Redesigning a minibinder against a DUF306 domain-containing protein from Chitinophaga

The surface that the binder covers is a patch of strands with loops at its margin. It is chemically mixed: greasy side chains sit among small hydroxyl-bearing ones, with positive and negative charges close by. The target is a DUF306 domain-containing protein from Chitinophaga, and the sequence used here may be one domain of it.

Target sequence: MISKITLGLVVLMACTSLKKIPDLGGHRWGLVQMQNEKPDSSPVYIQFDTTAHRFSGNAGCNKMSGNYSATGKALTFEEVISTRMACVDTKANERESQLLRLLNNHTYAYDINGATLQLKDSGKVILTFKSF

The binder is a minibinder of 85 residues.

Starting design, the first current lead: EEPRRFSASGVAGVDLEVVVMPPPRAVEIRYRLDGREGVRFYVYPSDPPRFSPAKLERIARIIAAGARRQSAAYLDALRDAILAP

Computed backbone of the complex, before any changes:
């Protein structure tokens, strides 16, 4: 009986689609692209505490932390704190400063596709991370 | 515009200086712990924070307790204390 039970399959597919919620937590997100740059062997990562709504990580040679909020498809970073050590690599210092400026007091559209997290501003990808 | 500076000395072995930069800049935390200069911190507030003597003492005590490990919990506690009313 092929019947109207085909309707049940459609319902099941819809349910599984709705349960594919982006998961910011439980991952370390390694930076792989910032604006037009792809940093080599970057130690930069961010991770999210979905209970405290705080983020933490490493911006280069300095640790960072702050608040975040995620509403719908928007991700906002606020009130960042970081240590201030000079990195041995001067280009790493510049990238670290740029990352901190891009995060603090900014809201991005975000999406997660598999192991990739992208932060977008007006449709333009600003930051790309890979989980690891 | 001149940076505003606040300080506390001899609190649990910490000498603390807070430098509030004019907008759009950060709040810089400078400290010495047991006579040794510590790593500086930058906090990027939404609004310019204020610093009472009691608040400075609280910040210094957090530094004394947590500066060796510099955990995520320490950075969060320090940030919260700096940004508190």
């Amino acid at each position: 009986m092929i019947s109207k039970i085909t309707l049940g399959l459609v319902v099941l597919m819809a349910c599984t689609s709705l349960k594919k919620i982006p998961d910011l937590g439980g991952h370390r997100w390694g930076l792989v692209q910032m604006q037009n740059e792809k940093p080599d062997s970057s130690p930069v990562y961010i991770q999210f505490d979905t209970t405290a709504h705080r983020f933490s990580g490493n911006a280069g040679c300095n640790k960072m932390s702050g608040n975040y909020s995620a509403t719908g498809k928007a991700l906002t970073f606020e009130e960042v704190i970081s240590t201030r050590m000079a990195c041995v690599d001067t280009k790493a210092n510049e990238r670290e400063s740029q990352l901190l400026r891009l995060l603090n007091n900014h809201t991005y559209a975000y999406d997660i596709n598999g192991a990739t997290l992208q932060l977008k501003d007006s449709g333009k990808v600003i930051l790309t991370f890979k989980s690891f | 515009e001149e940076p505003r500076r606040f300080s506390a000395s001899g609190v649990a072995g910490v000498d603390l200086e807070v430098v509030v930069m004019p907008p759009p800049r950060a709040v810089e935390i400078r400290y010495r712990l047991d006579g040794r200069e510590g790593v500086r911190f930058y906090v990027y507030p939404s609004d310019p924070p204020r610093f009472s003597p009691a608040k400075l003492e609280r910040i210094a005590r957090i530094i004394a307790a947590g500066a060796r490990r510099q955990s995520a919990a320490y950075l969060d506690a320090l940030r919260d204390a700096i940004l508190a009313p």

No one has measured binding here; the structures and the effects on binding alike are what a structure prediction model computes.

In the starting model, the binder meets the target with strand 4, its flanking loops and helix 2. Backbone hydrogen bonds link binder residues R40, Y42 and Y44 to target residues R84, S82 and V80. Binder residues F41, V43 and L78 rest against the target's I81, L75 lies over K63 and S65, and L83 meets E79. At the charged end, binder residues D76 and D80 form salt bridges with the target's R54. Each mutant below is built on the current lead and compared with it.

1. The first substitution is L78A, in helix 2 of the binder. L78 lies against the target's I81, one greasy side chain on another. Computed L78A vs. the current lead: strongly negative for binding, so the starting design stays in place. The model finds no dependable placement for this mutant, so no new contacts can be read. Alanine probably offers too little greasy surface to replace leucine beside I81.

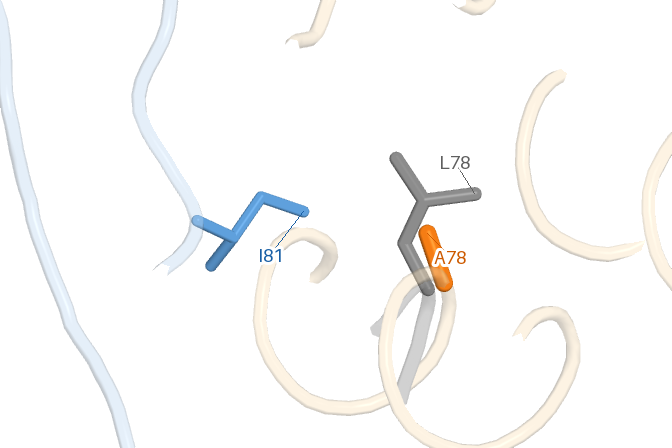
Close-up of L78A, with the old side chain in gray, the new one in orange and the target's I81 in blue. Dashes in these pictures mark polar contacts in a single prediction; the text goes by what most predictions agree on, which may be fewer bonds.

2. E28D shortens an acidic side chain in strand 3 of the binder while keeping its charge. E28 has no steady contact with the target. It is binding to the target that is predicted for the E28D mutant; the mutant binds more strongly than the current lead, and it becomes the new one. D28 has no steady contact either, but binder residue S46 gains a hydrogen bond to the target's E79. How a change at 28 would bring that about is not clear from the contacts.

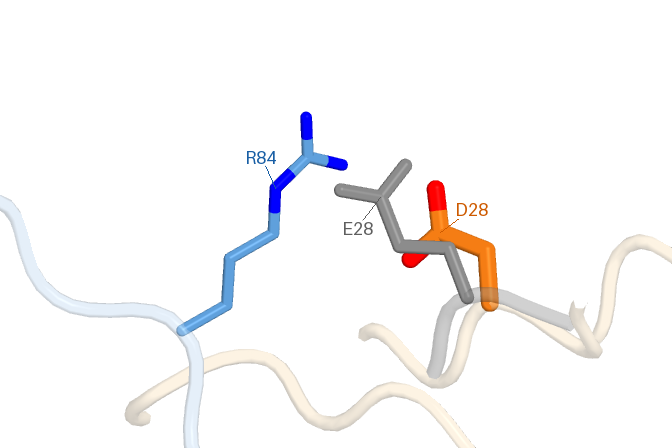
Close-up of E28D, with the target's R84 drawn.

3. V43L lengthens a greasy side chain in strand 4 of the binder, where V43 rests against the target's I81. If you make V43L in this binder, predicted binding to the target goes up, and the substitution is carried forward. L43 keeps I81 and also reaches E79, while R79 of the binder gains a hydrogen bond to the target's S65. F41 loses its contact with I81. The likely benefit is leucine's extra greasy surface.

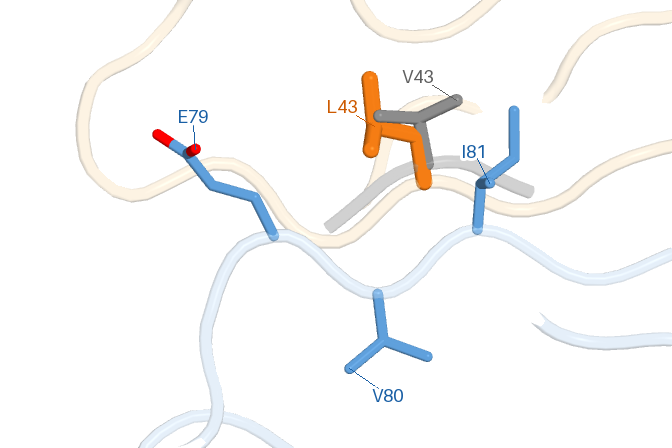
Close-up of V43L, with the target's E79, V80 and I81 drawn.

4. L75Q/D80E changes two helix 2 residues at once. L75 lies against the target's K63, M64 and S65, and D80 forms a salt bridge with R54. Carrying L75Q/D80E, the complex with the target appears much less stable in the model than the current lead, which is retained. Q75 only grazes S65, I81 and T83, and E80 has no steady contact. L43 also loses E79, and the hydrogen bonds from S46 and R79 disappear, although F41 regains I81. Losing both a greasy contact and a charge pair probably hurts, but the two effects cannot be separated here.

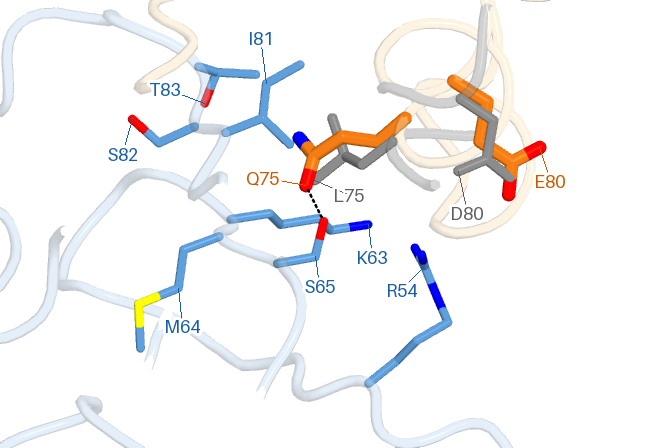
Close-up of L75Q/D80E, with the target's R54, K63, M64, S65, I81, S82 and T83 drawn.

5. L16I swaps one greasy side chain for another of the same size in strand 2 of the binder. L16 has no steady contact with the target. What L16I does to predicted binding is leave it about as it is, and the current lead does not change. I16 makes no steady contact either, which fits a conservative change away from the interface.

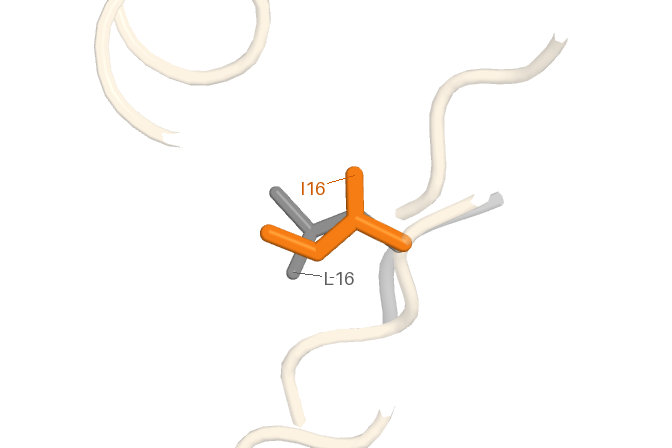
Close-up of L16I, where no target residue is close enough to be drawn.

6. R69E reverses a charge in helix 1 of the binder, where R69 just grazes the target's K63. Computed R69E vs. the current lead: roughly flat for binding, and the substitution is not kept. E69 also only grazes K63. Opposite charges might be expected to help, but the contact is probably too slight for the reversal to matter much.

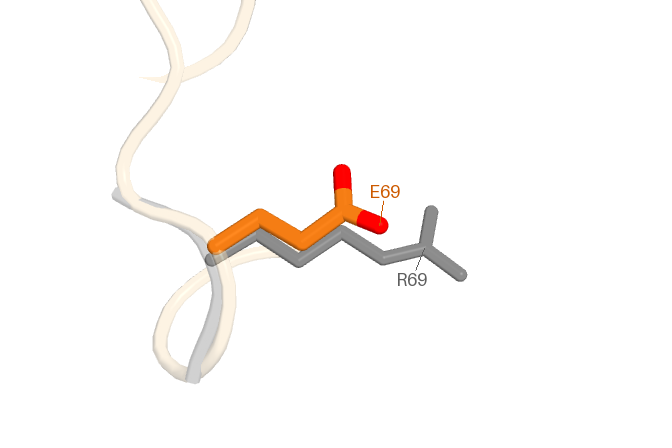
Close-up of R69E, where no target residue is close enough to be drawn.

7. D80R also reverses a charge, this time in helix 2 at the residue whose salt bridge holds the target's R54. It is binding to the target that is modelled for the D80R mutant; the mutant binds less strongly than the current lead, which stands. R80 now sits near R54 with the same charge. R79 of the binder gains a salt bridge with E79 but loses its hydrogen bond to S65, and L75 loses its contact with S65. Repulsion in place of attraction at R54 is the likely cause.

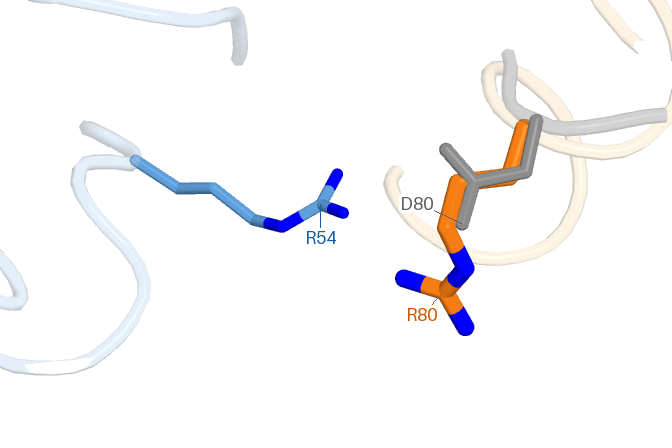
Close-up of D80R, with the target's R54 drawn.

8. L83N puts a polar amide in helix 2 of the binder, where L83 lies against the target's E79. If you make L83N in this binder, predicted binding to the target goes down sharply, and leucine is kept. N83 does form a hydrogen bond to E79, and the backbone of S46 gains one to the same residue. These polar gains apparently do not make up for the lost greasy side chain.

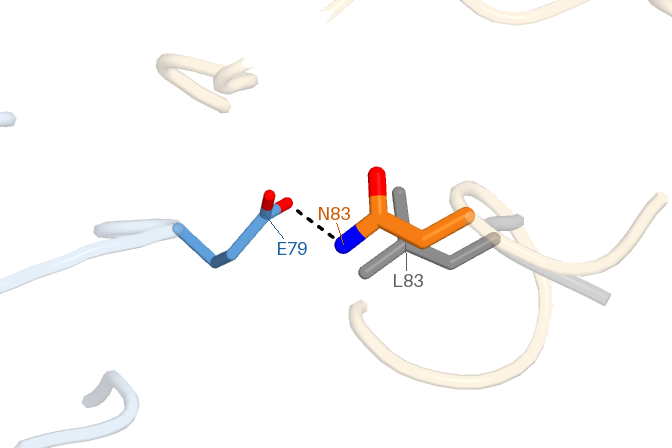
Close-up of L83N, with the target's E79 drawn.

9. Q70M replaces a polar side chain with a greasy one in a binder loop, where Q70 lightly touches the target's K63 and T83. Carrying Q70M, the complex with the target appears about as stable in the model as the current lead, which is unchanged. M70 lies more fully against K63 and T83, and F41 regains I81, but R79 loses its hydrogen bond to S65. The gains and the loss may roughly cancel.

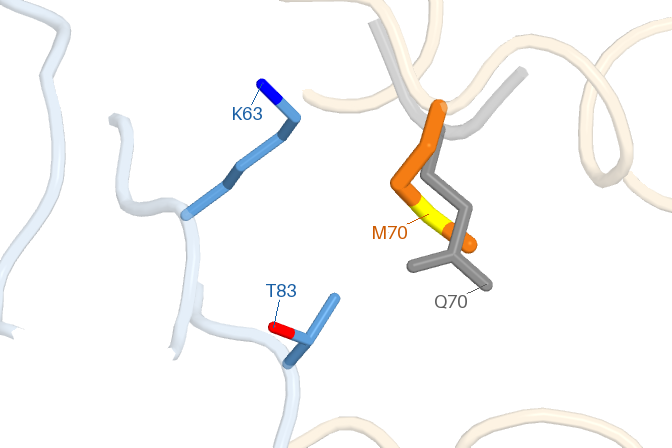
Close-up of Q70M, with the target's K63 and T83 drawn.

10. L43A returns to strand 4 and cuts back the leucine that now touches the target's E79 and I81. What L43A does to predicted binding is weaken it greatly, and L43 stays. A43 still touches I81 but no longer reaches E79. Elsewhere, L75 loses M64 and S65, and R79 loses its hydrogen bond to S65. The small methyl group probably leaves too little greasy contact at this position.

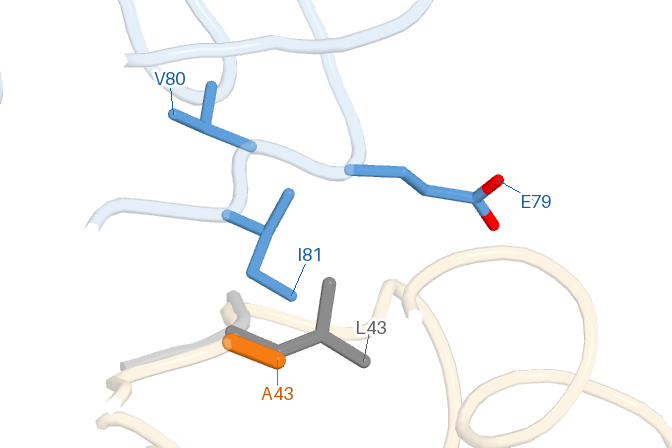
Close-up of L43A, with the target's E79, V80 and I81 drawn.

11. L75D places a negative charge in helix 2 of the binder, where L75 lies against the target's K63, M64 and S65. Computed L75D vs. the current lead: strongly negative for binding, so the lead holds. The model gives no trustworthy placement, and no new contacts can be described. A charged side chain is probably a poor substitute for leucine's greasy contact, even with a lysine nearby.

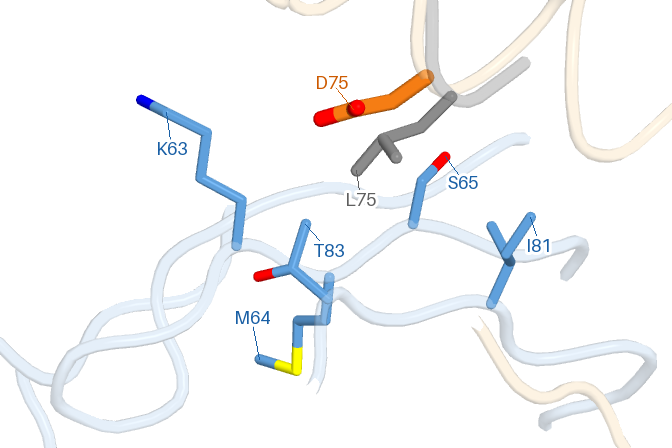
Close-up of L75D, laid onto the earlier design's pose, with the target's K63, M64, S65, I81 and T83 drawn.

12. D80F puts an aromatic ring in helix 2 where D80 forms its salt bridge with the target's R54. It is binding to the target that is computed for the D80F mutant; the mutant binds less strongly than the current lead, and aspartate is retained. F80 does rest against R54, but L43 loses E79, L75 loses S65, and R79 loses its hydrogen bond to S65. Contact with the ring probably does not replace the lost charge pair.

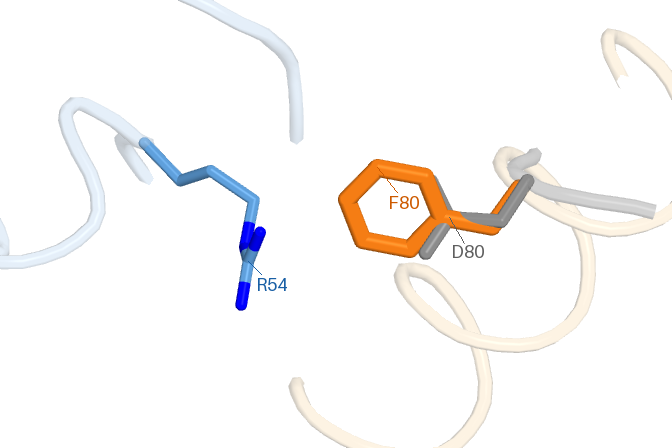
Close-up of D80F, with the target's R54 drawn.

13. L43T tries a smaller, polar side chain in strand 4, again in place of the leucine that touches the target's E79 and I81. If you make L43T in this binder, predicted binding to the target goes down by a large margin, and the substitution is dropped. T43 stays against I81, and its side chain hydrogen-bonds to the backbone of V80. R79 gains a hydrogen bond to the backbone of E79, while S46 loses its own to that residue. Threonine's new hydrogen bond probably does not repay the lost greasy surface.

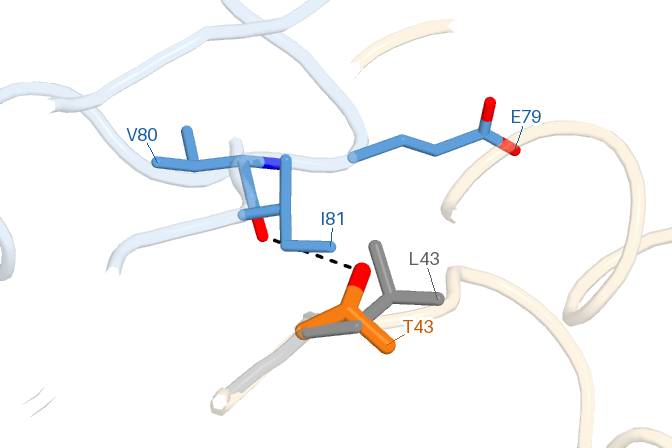
Close-up of L43T, with the target's E79, V80 and I81 drawn.

14. L43F goes the other way at the same position, replacing the leucine against E79 and I81 with a larger aromatic residue. Carrying L43F, the complex with the target appears about as stable in the model as the current lead, and leucine remains. F43 touches E79, V80 and I81, and the backbone of S46 gains a hydrogen bond to E79. Phenylalanine is greasy and large enough to keep leucine's contacts, which probably explains the similar result.

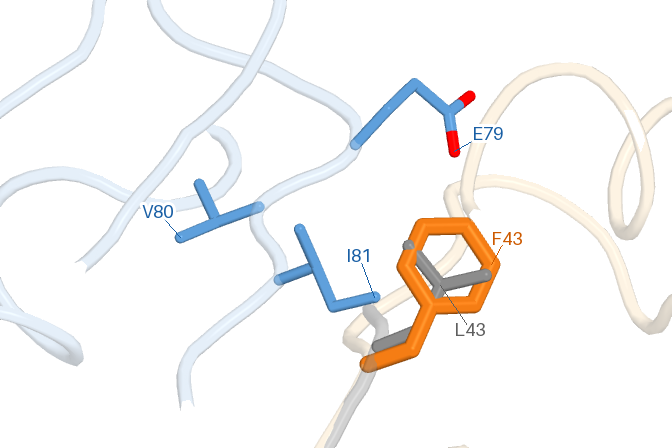
Close-up of L43F, with the target's E79, V80 and I81 drawn.

15. R40Q removes a positive charge from a binder loop. R40 meets the target's R84 through a hydrogen bond between the two backbones. What R40Q does to predicted binding is leave it nearly as it is, and the current lead is kept. The backbone hydrogen bond survives, and Q40 also rests against R84. Since the main link does not depend on the side chain, a small effect is reasonable.

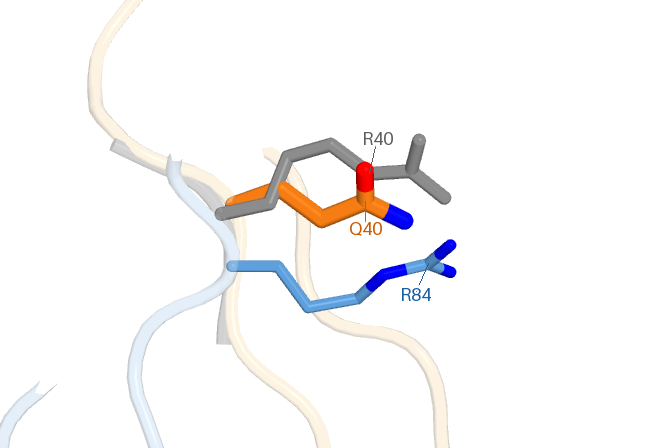
Close-up of R40Q, with the target's R84 drawn.

16. Y44L removes an aromatic ring from a binder loop. Y44 shares a backbone hydrogen bond with the target's V80, and its side chain lies against V80 and N104. Computed Y44L vs. the current lead: about flat for binding, so tyrosine stays. L44 keeps the backbone bond and the contact with N104 but loses the side-chain contact with V80. D28 gains a salt bridge with R84, while R40 now sits near that same positive charge. The surviving backbone bond may account for much of the tolerance.

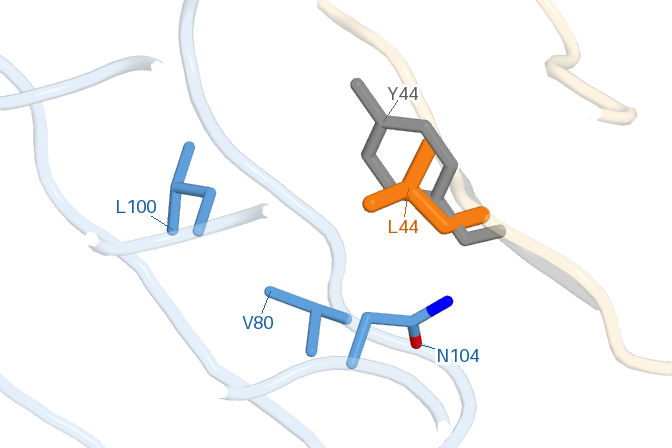
Close-up of Y44L, with the target's V80, L100 and N104 drawn.

17. F41S swaps a large aromatic side chain for a small polar one in strand 4 of the binder, where F41 rests against the target's T83. It is binding to the target that is predicted for the F41S mutant; the mutant binds far less strongly than the current lead, which stays. The modelled placement is too uncertain for any contacts to be read. Serine probably gives up too much greasy surface here.

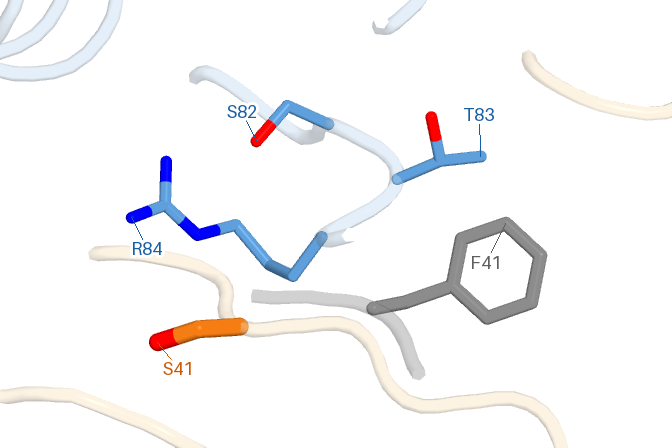
Close-up of F41S, laid onto the earlier design's pose, with the target's S82, T83 and R84 drawn.

18. Y42T trims the neighboring strand 4 residue. Y42 shares a backbone hydrogen bond with the target's S82, and its side chain lies against R84. If you make Y42T in this binder, predicted binding to the target goes up, and T42 is carried forward. The backbone bond and the contact with R84 both remain. The contacts therefore show that the ring is not needed, but not why threonine does better.

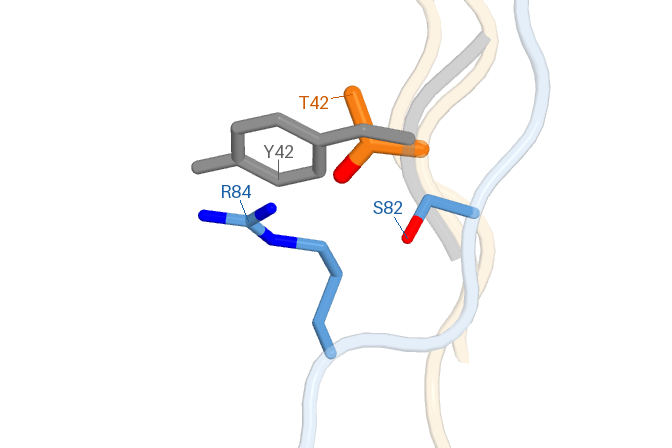
Close-up of Y42T, with the target's S82 and R84 drawn.

19. F41V/D47R pairs a strand 4 substitution with one in a nearby loop. F41 now only brushes the target's S82, T83 and R84, and D47 has no steady contact. Carrying F41V/D47R, the complex with the target appears more stable in the model than the current lead, and both substitutions are adopted. V41 lies against I81 and T83, while R47 still has no steady contact. The backbone of S46 gains a hydrogen bond to E79, Q70 rests against T83, and L75 reaches I81. The better-placed greasy contact at 41 may help, but the pair was not split, so neither substitution can be credited alone.

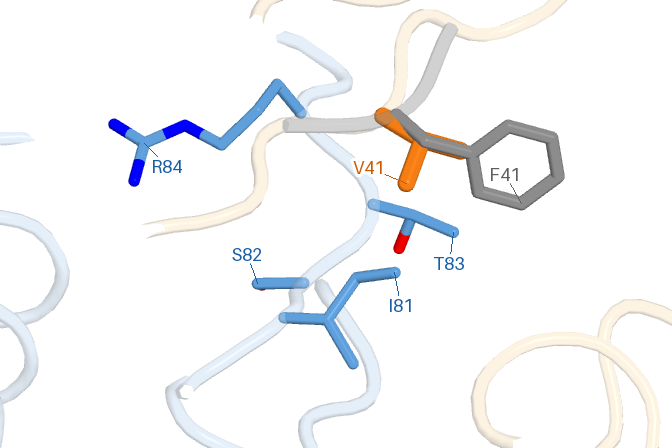
Close-up of F41V, with the target's I81, S82, T83 and R84 drawn.

The last mutant is the best design overall. It carries E28D, V43L, Y42T, F41V and D47R, and its predicted binding is far stronger than that of the starting design.

Final design: EEPRRFSASGVAGVDLEVVVMPPPRAVDIRYRLDGREGVRVTLYPSRPPRFSPAKLERIARIIAAGARRQSAAYLDALRDAILAP

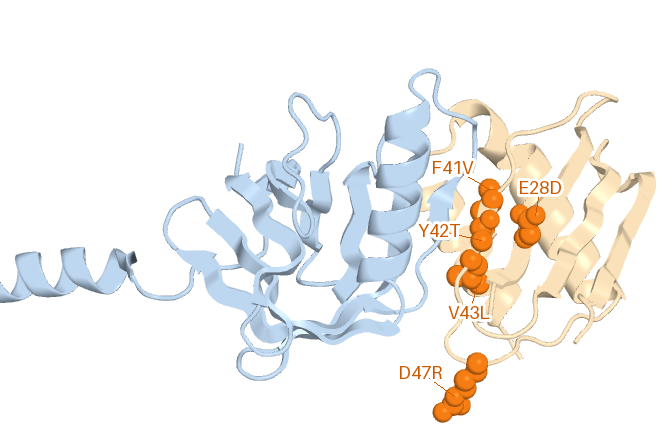
The whole final complex, with the target in pale blue, the binder in pale orange, and the side chains that differ from the start as orange spheres.

What this target wants from a binder, as far as the predictions go, is a greasy center with a negative charge beside it. The center forms around the target's I81. Binder position 43 should be greasy and fairly large: leucine is favored over valine, phenylalanine does about as well as leucine, and alanine and threonine cost a great deal. Position 41 also needs a greasy side chain; serine is strongly disfavored, while valine's benefit is known only together with D47R.

In helix 2, the predictions favor keeping leucine at 75, 78 and 83. Aspartate at 75, alanine at 78 and asparagine at 83 are all costly, and glutamine at 75 fared badly only alongside D80E. Position 80 should keep its aspartate facing the target's R54, since both arginine and phenylalanine weaken predicted binding. Glutamate there was never tried alone. D76 also pairs with R54 but was not varied, so its importance rests on contacts only.

Along strand 4 and its flanking loops, backbone hydrogen bonds to V80, S82 and R84 do steady work, and the side chains beside them have more freedom. Threonine is favored over tyrosine at 42, while R40Q and Y44L change little. Positions 16, 69 and 70 also tolerate the substitutions tried. Above all, the predictions advise against trading a greasy contact in the center for a polar one: new hydrogen bonds at 43 and 83 did not make up for the loss.